The target is acylphosphatase from the Terrabacteria group.

Target sequence: MRRVRVTISGEVQGVGYRYTMQRVAERAGTVGWVRNLRDGRVEAEIEGTDAAVRDVLTWAAEGPRGGYVDDLSVQDLPPIGGDGFEVRRDG

Starting nanobody (VHH), numbered sequentially along the chain: EVQLVESGGGLVQPGRSLTLSCAASGFIHAISPRGWYRQAPGKQRELVAAISTDGTDYADSVKGRFTISRDNAKNSIYLQMNSLRPEDTALYYCAKVVIIWTGGRTTLRPAYWGQGTQVTVSS

All structures here are predicted, and the binding outcomes are computed from them rather than measured.

What happens to predicted binding if we go with K96R in the binder's CDR3 loop?

Result: It is predicted to get much weaker. The binder's Lys96 forms a hydrogen bond to the backbone of target Val69 and a salt bridge with target Asp70. Arginine keeps the hydrogen bond but loses the salt bridge, which suggests that the shape and reach of the side chain matter as well as its positive charge. The starting sequence remains the working design.

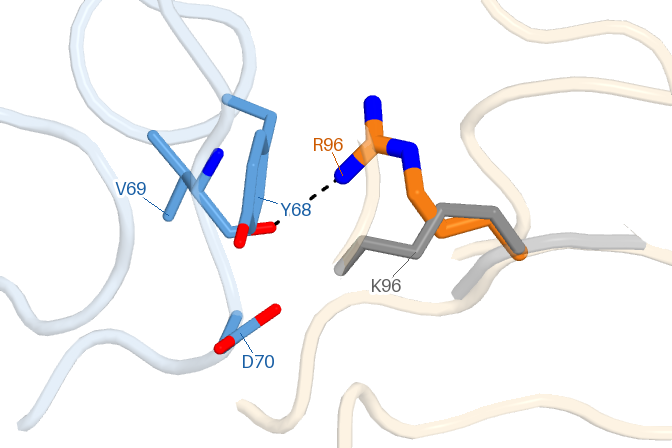
K96R near target Tyr68, Val69 and Asp70, with the old side chain in gray, the new one in orange and target residues in blue. Each close-up shows one of several predicted models, with close polar atoms joined by dashes; the description keeps to bonds found in a majority of the models.

How does H29S, in CDR1, look for binding?

Result: Promising: predicted binding improves. Histidine and serine both make a backbone hydrogen bond to target Tyr68, so the contacts do not explain the gain. A smaller side chain may simply be easier to accommodate here. H29S joins the working design.

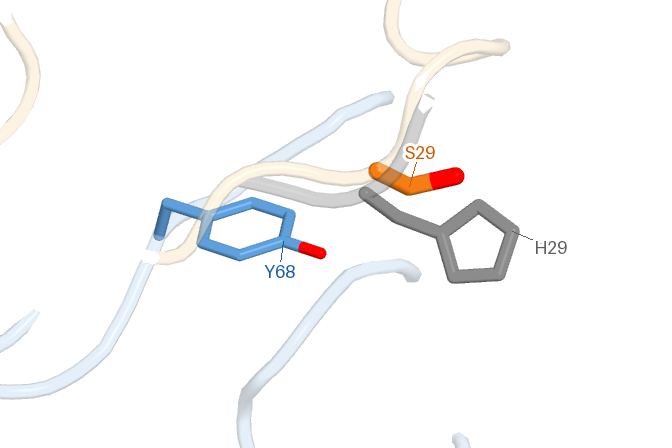
H29S beside target Tyr68.

Does pairing I99S with W101R, both in CDR3, weaken or strengthen binding to the target?

Result: It strengthens binding in the prediction. Both positions keep their backbone hydrogen bonds along a target strand, 99 with Asp70 and Leu72, and 101 with Leu72 and Val74. The binder's Arg101 rests against target Ser73, as tryptophan does, and adds a salt bridge with target Asp71. Elsewhere, binder Arg109 picks up contacts with target Thr58 and Ala61, while binder Val98 loses touch with Asp71.

The new charge pair may help, but neither change can be credited alone. Both are carried forward.

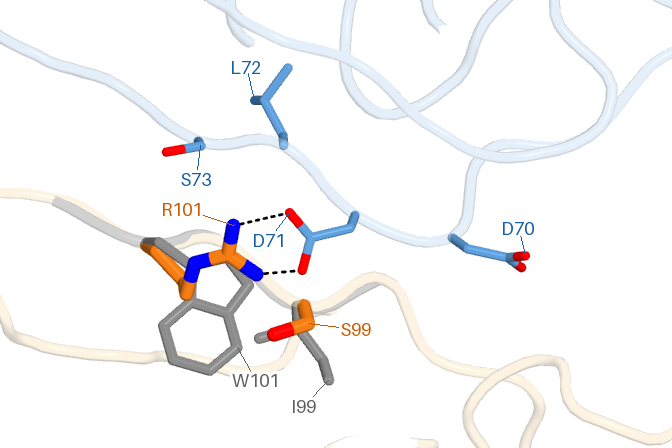
I99S and W101R along target Asp70, Asp71, Leu72 and Ser73.

What happens to binding if we go with S99L and R101W together?

Result: Predicted binding gets weaker. The backbone pairing survives, and the binder's Leu99 now lies against target Asp71, while its Trp101 offers that aspartate a hydrogen bond in place of a salt bridge. Binder Arg109 also loses its bond to the backbone of target Thr58. Giving an acidic group a greasy neighbor while removing its charged partner could be costly, though the two effects cannot be separated. The working design keeps Ser99 and Arg101.

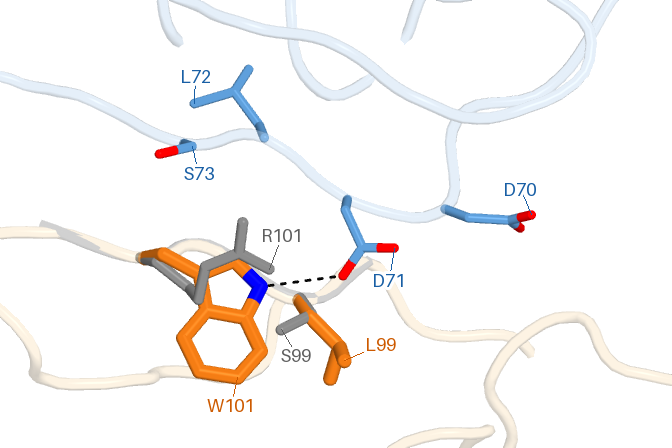
S99L and R101W with target Asp70, Asp71, Leu72 and Ser73.

How does S32F, in CDR1, look for binding?

Result: Very poor; predicted binding deteriorates sharply. The binder's Ser32 forms a hydrogen bond with target Asp70, whereas phenylalanine finds no lasting contact with the target. A small hydroxyl group suits a carboxylate, and a bulky ring with no such donor probably cannot replace it. Ser32 stays.

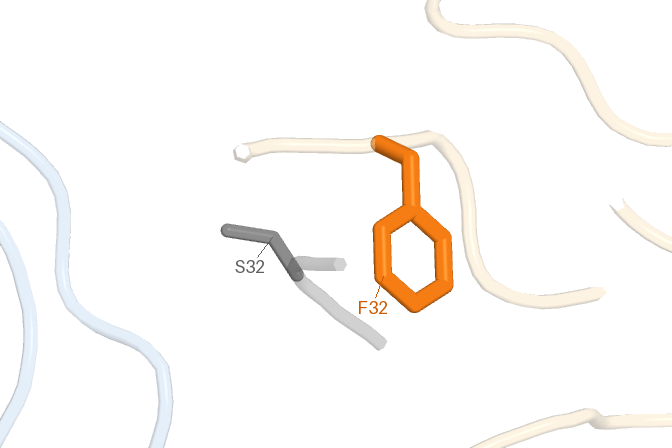
S32F, with the old binder laid onto the new pose and no target residue near enough to draw.

Does S32D weaken or strengthen binding to the target?

Result: It greatly weakens predicted binding. Aspartate also loses the hydrogen bond to target Asp70 and has no stable partner, and the binder's neighboring Pro33 comes away from Asp70 too. Repulsion between the two acids may contribute, but the loss shared with phenylalanine points to the serine hydrogen bond as the likelier common cause. The change is dropped.

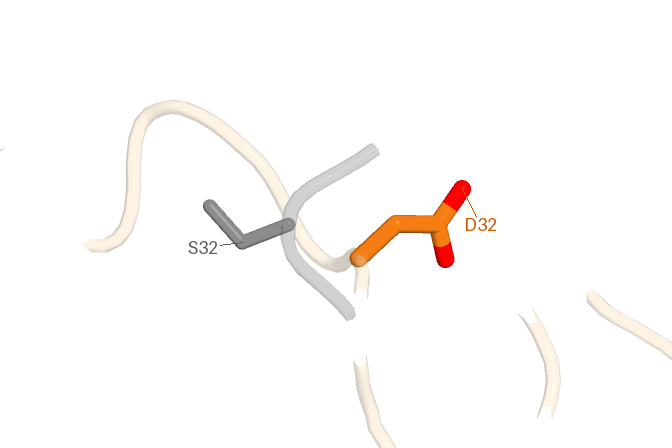
S32D, with the old binder superimposed on the new pose and no target residue within drawing range.

What happens to binding if we go with V98N in CDR3?

Result: It is expected to get far weaker. The binder's Val98 sits against target Val69, a pairing of two nonpolar residues. Asparagine keeps that contact and adds a hydrogen bond to the backbone of target Ala61, but binder Arg109 loses its hold on target Thr58 and Ala61. One new bond may not repay the cost of taking an amide out of water and setting it beside a valine. Val98 is retained.

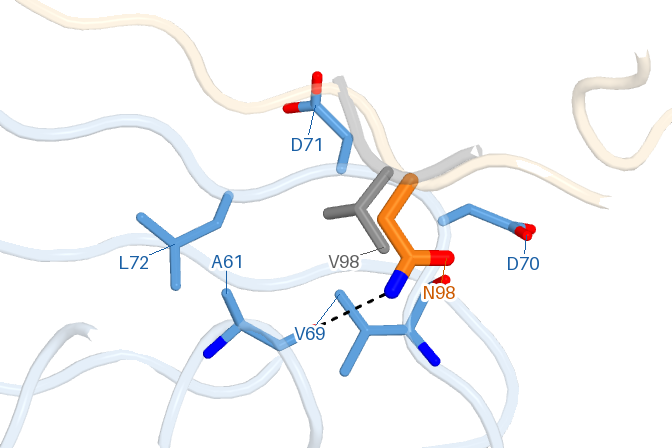
V98N among target Ala61, Val69, Asp70, Asp71 and Leu72.

How does a design with S29Q in CDR1 and R109Y in CDR3 look for binding?

Result: Poor; computed binding deteriorates. The binder's Gln29 preserves the backbone hydrogen bond to target Tyr68. On the target helix, binder Tyr109 still touches Ala61 and gains packing and a hydrogen bond with Glu62, but gives up arginine's bond to the Thr58 backbone. The cost could come from extra bulk at 29 or from losing a positive charge near Glu62. Neither change is kept.

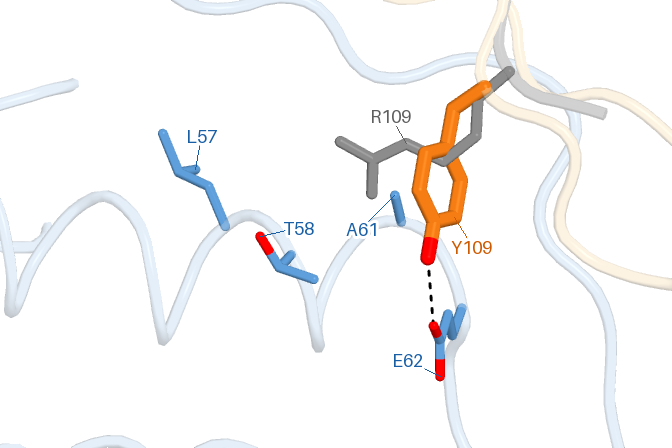
R109Y beside target Leu57, Thr58, Ala61 and Glu62.

Does combining S29R with K96E weaken or strengthen binding to the target?

Result: It weakens predicted binding severely. The binder cannot be placed reliably on the target, so its new contacts are unknown. In the working design, Ser29 bonds to target Tyr68, and Lys96 to target Val69 and Asp70. Reversing the charge that faces Asp70 is a plausible cause, although S29R may share the blame. Both changes are set aside.

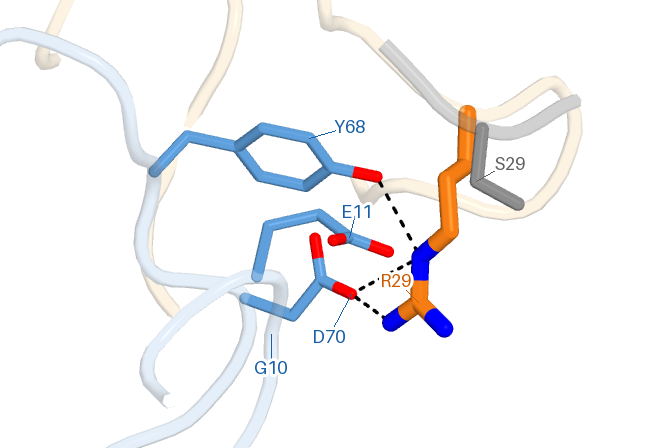
S29R with target Gly10, Glu11, Tyr68 and Asp70.

What happens to binding if we go with L108Y in CDR3?

Result: It is predicted to improve. Neither leucine nor tyrosine makes a persistent contact with the target here. Elsewhere, binder Phe27 gains contact with target Glu11, and binder Arg109 loses its bond to the backbone of target Thr58. These shifts offer no clear explanation, and the effect may be indirect, perhaps through the shape of the loop. L108Y enters the working design.

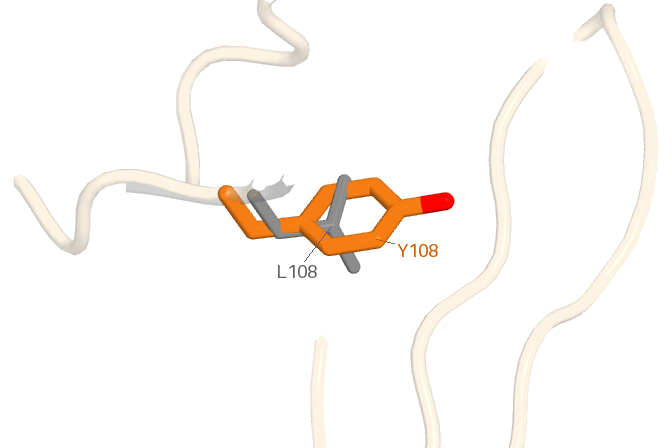
L108Y, with no target residue close enough to be drawn.

How does S99W look for binding?

Result: Unfavorable; modelled binding declines. Tryptophan makes the same backbone hydrogen bonds as serine, to target Asp70 and Leu72, and adds no contact of its own. Binder Val98 gains contact with target Asp71, and binder Arg109 a salt bridge with target Glu62, so the contacts do not account for the decline. Together with the paired changes involving isoleucine and leucine, this suggests that position 99 prefers a small polar side chain. Ser99 stays.

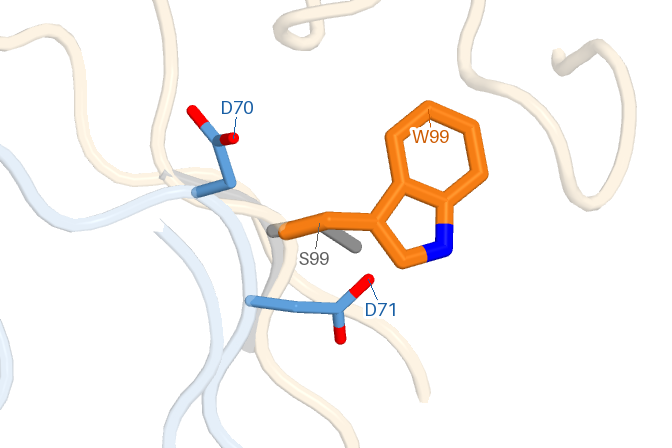
S99W next to target Asp70 and Asp71.

Does R101I weaken or strengthen binding to the target?

Result: Neither; predicted binding is about steady. In the current working design, Arg101 shows only its backbone hydrogen bonds to target Leu72 and Val74, without the earlier salt bridge to target Asp71. Isoleucine makes the same bonds, which probably explains why such a different side chain is tolerated. The working design keeps Arg101.

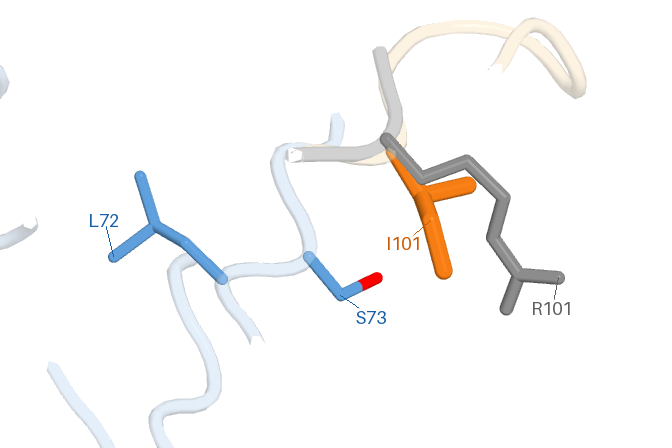
R101I beside target Leu72 and Ser73.

What happens to binding if we go with F27H in CDR1?

Result: Nothing really; it is predicted to be roughly unchanged. The binder's Phe27 lies against target Glu11, Gly67 and Tyr68. Histidine keeps the last two contacts and forms hydrogen bonds to Glu11 and the backbone of target Gly66. Binder Arg101 regains its salt bridge with target Asp71, while binder Ser29 loses its bond to Tyr68. Gains and losses may cancel, and Phe27 remains.

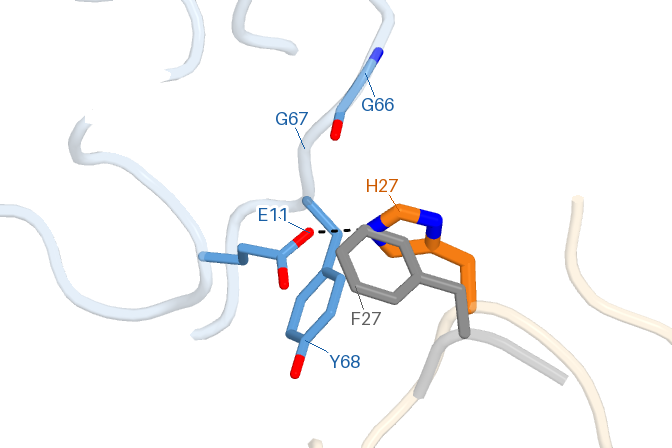
F27H among target Glu11, Gly66, Gly67 and Tyr68.

How does R101M look for binding?

Result: Unremarkable, with computed binding about the same. Methionine, like arginine and isoleucine, pairs its backbone with target Leu72 and Val74. This supports the inference that binder position 101 contributes mainly through its main chain and can do without a charge. The working design is unaltered.

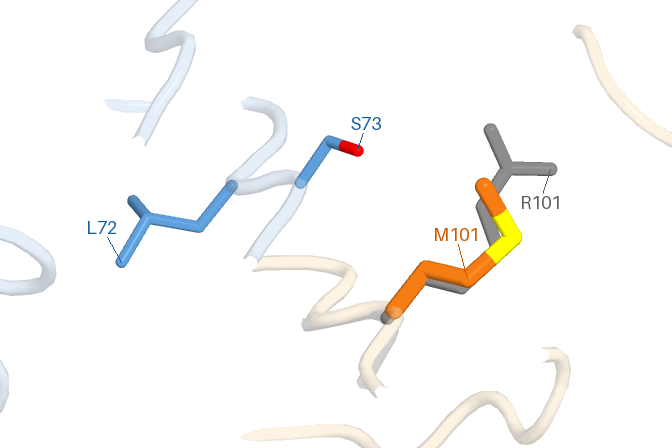
R101M alongside target Leu72 and Ser73.

Does F27V weaken or strengthen binding to the target?

Result: Neither; it holds roughly level in the prediction. Valine only grazes target Tyr68, where phenylalanine spans target Glu11, Gly67 and Tyr68. The binder's neighboring Ile28 now settles against Tyr68 and may make up for the missing ring. An aromatic residue seems dispensable at 27, but the change brings no gain and is not adopted.

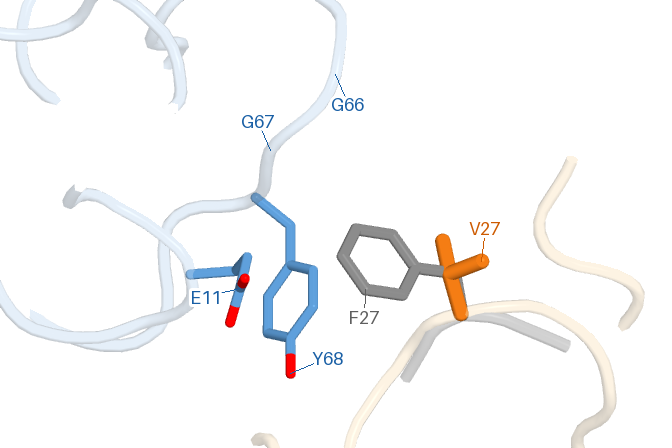
F27V with target Glu11, Gly66, Gly67 and Tyr68.

What happens to binding if we go with K96R and T102L, both in CDR3?

Result: Predicted binding gets weaker. The binder's Arg96 again keeps the hydrogen bond to the backbone of target Val69 and loses the salt bridge with target Asp70. Leucine at 102 touches target Val74 just as threonine does, and binder Phe27 loses contact with target Gly67. Since K96R alone is unfavorable in the starting design, it is the likelier cause. Neither change is carried forward.

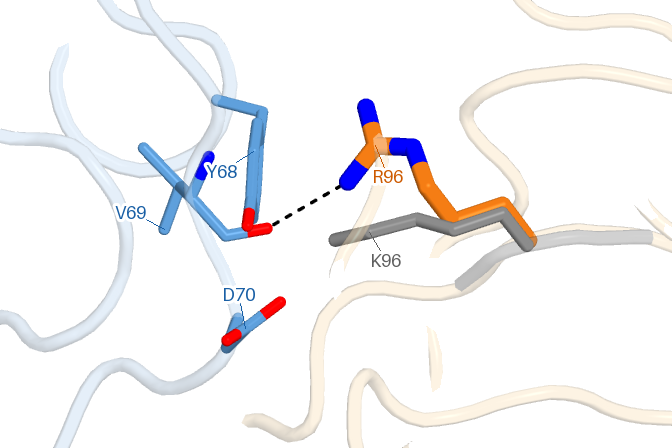
K96R beside target Tyr68, Val69 and Asp70.

The best design of the series carries H29S, I99S, W101R and L108Y. It is predicted to bind far better than the starting nanobody, and its interface is modelled with confidence.

Final sequence: EVQLVESGGGLVQPGRSLTLSCAASGFISAISPRGWYRQAPGKQRELVAAISTDGTDYADSVKGRFTISRDNAKNSIYLQMNSLRPEDTALYYCAKVVSIRTGGRTTYRPAYWGQGTQVTVSS

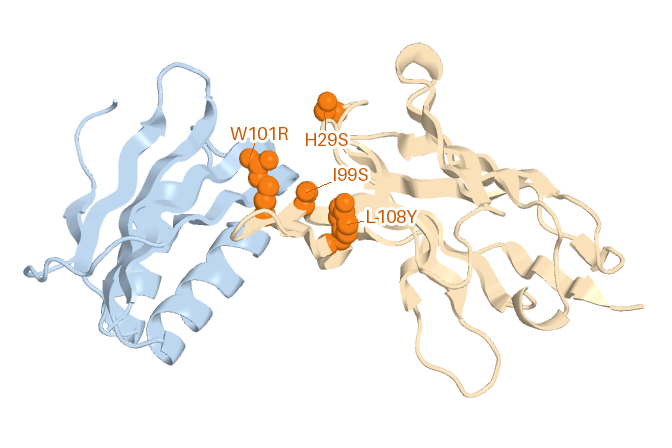
The whole final complex, with the target in pale blue, the binder in pale orange and the side chains that differ from the start as orange spheres.

The predictions favor a binder whose CDR3 runs along the target strand from Val69 to Val74. Binder positions 99 and 101 supply backbone hydrogen bonds, while Val98, Ile100 and Thr102 rest against target Val69, Leu72 and Val74, respectively. Nonpolar valine is preferred to asparagine at 98, and small serine fares best at 99, whereas 101 accepts arginine, isoleucine or methionine.

Target Asp70 appears to be the most demanding partner, calling for lysine at binder position 96 and serine at 32, with Pro33 alongside. Near target Tyr68, the predictions favor serine at binder position 29 and allow phenylalanine, histidine or valine at 27. They also prefer tyrosine to leucine at 108, despite its lack of a steady target contact.

On these predictions, the changes to avoid in the binder are replacing Lys96, even with arginine, putting a bulky or acidic residue at 32, placing a polar amide at 98, and loading 99 with a large hydrophobic side chain.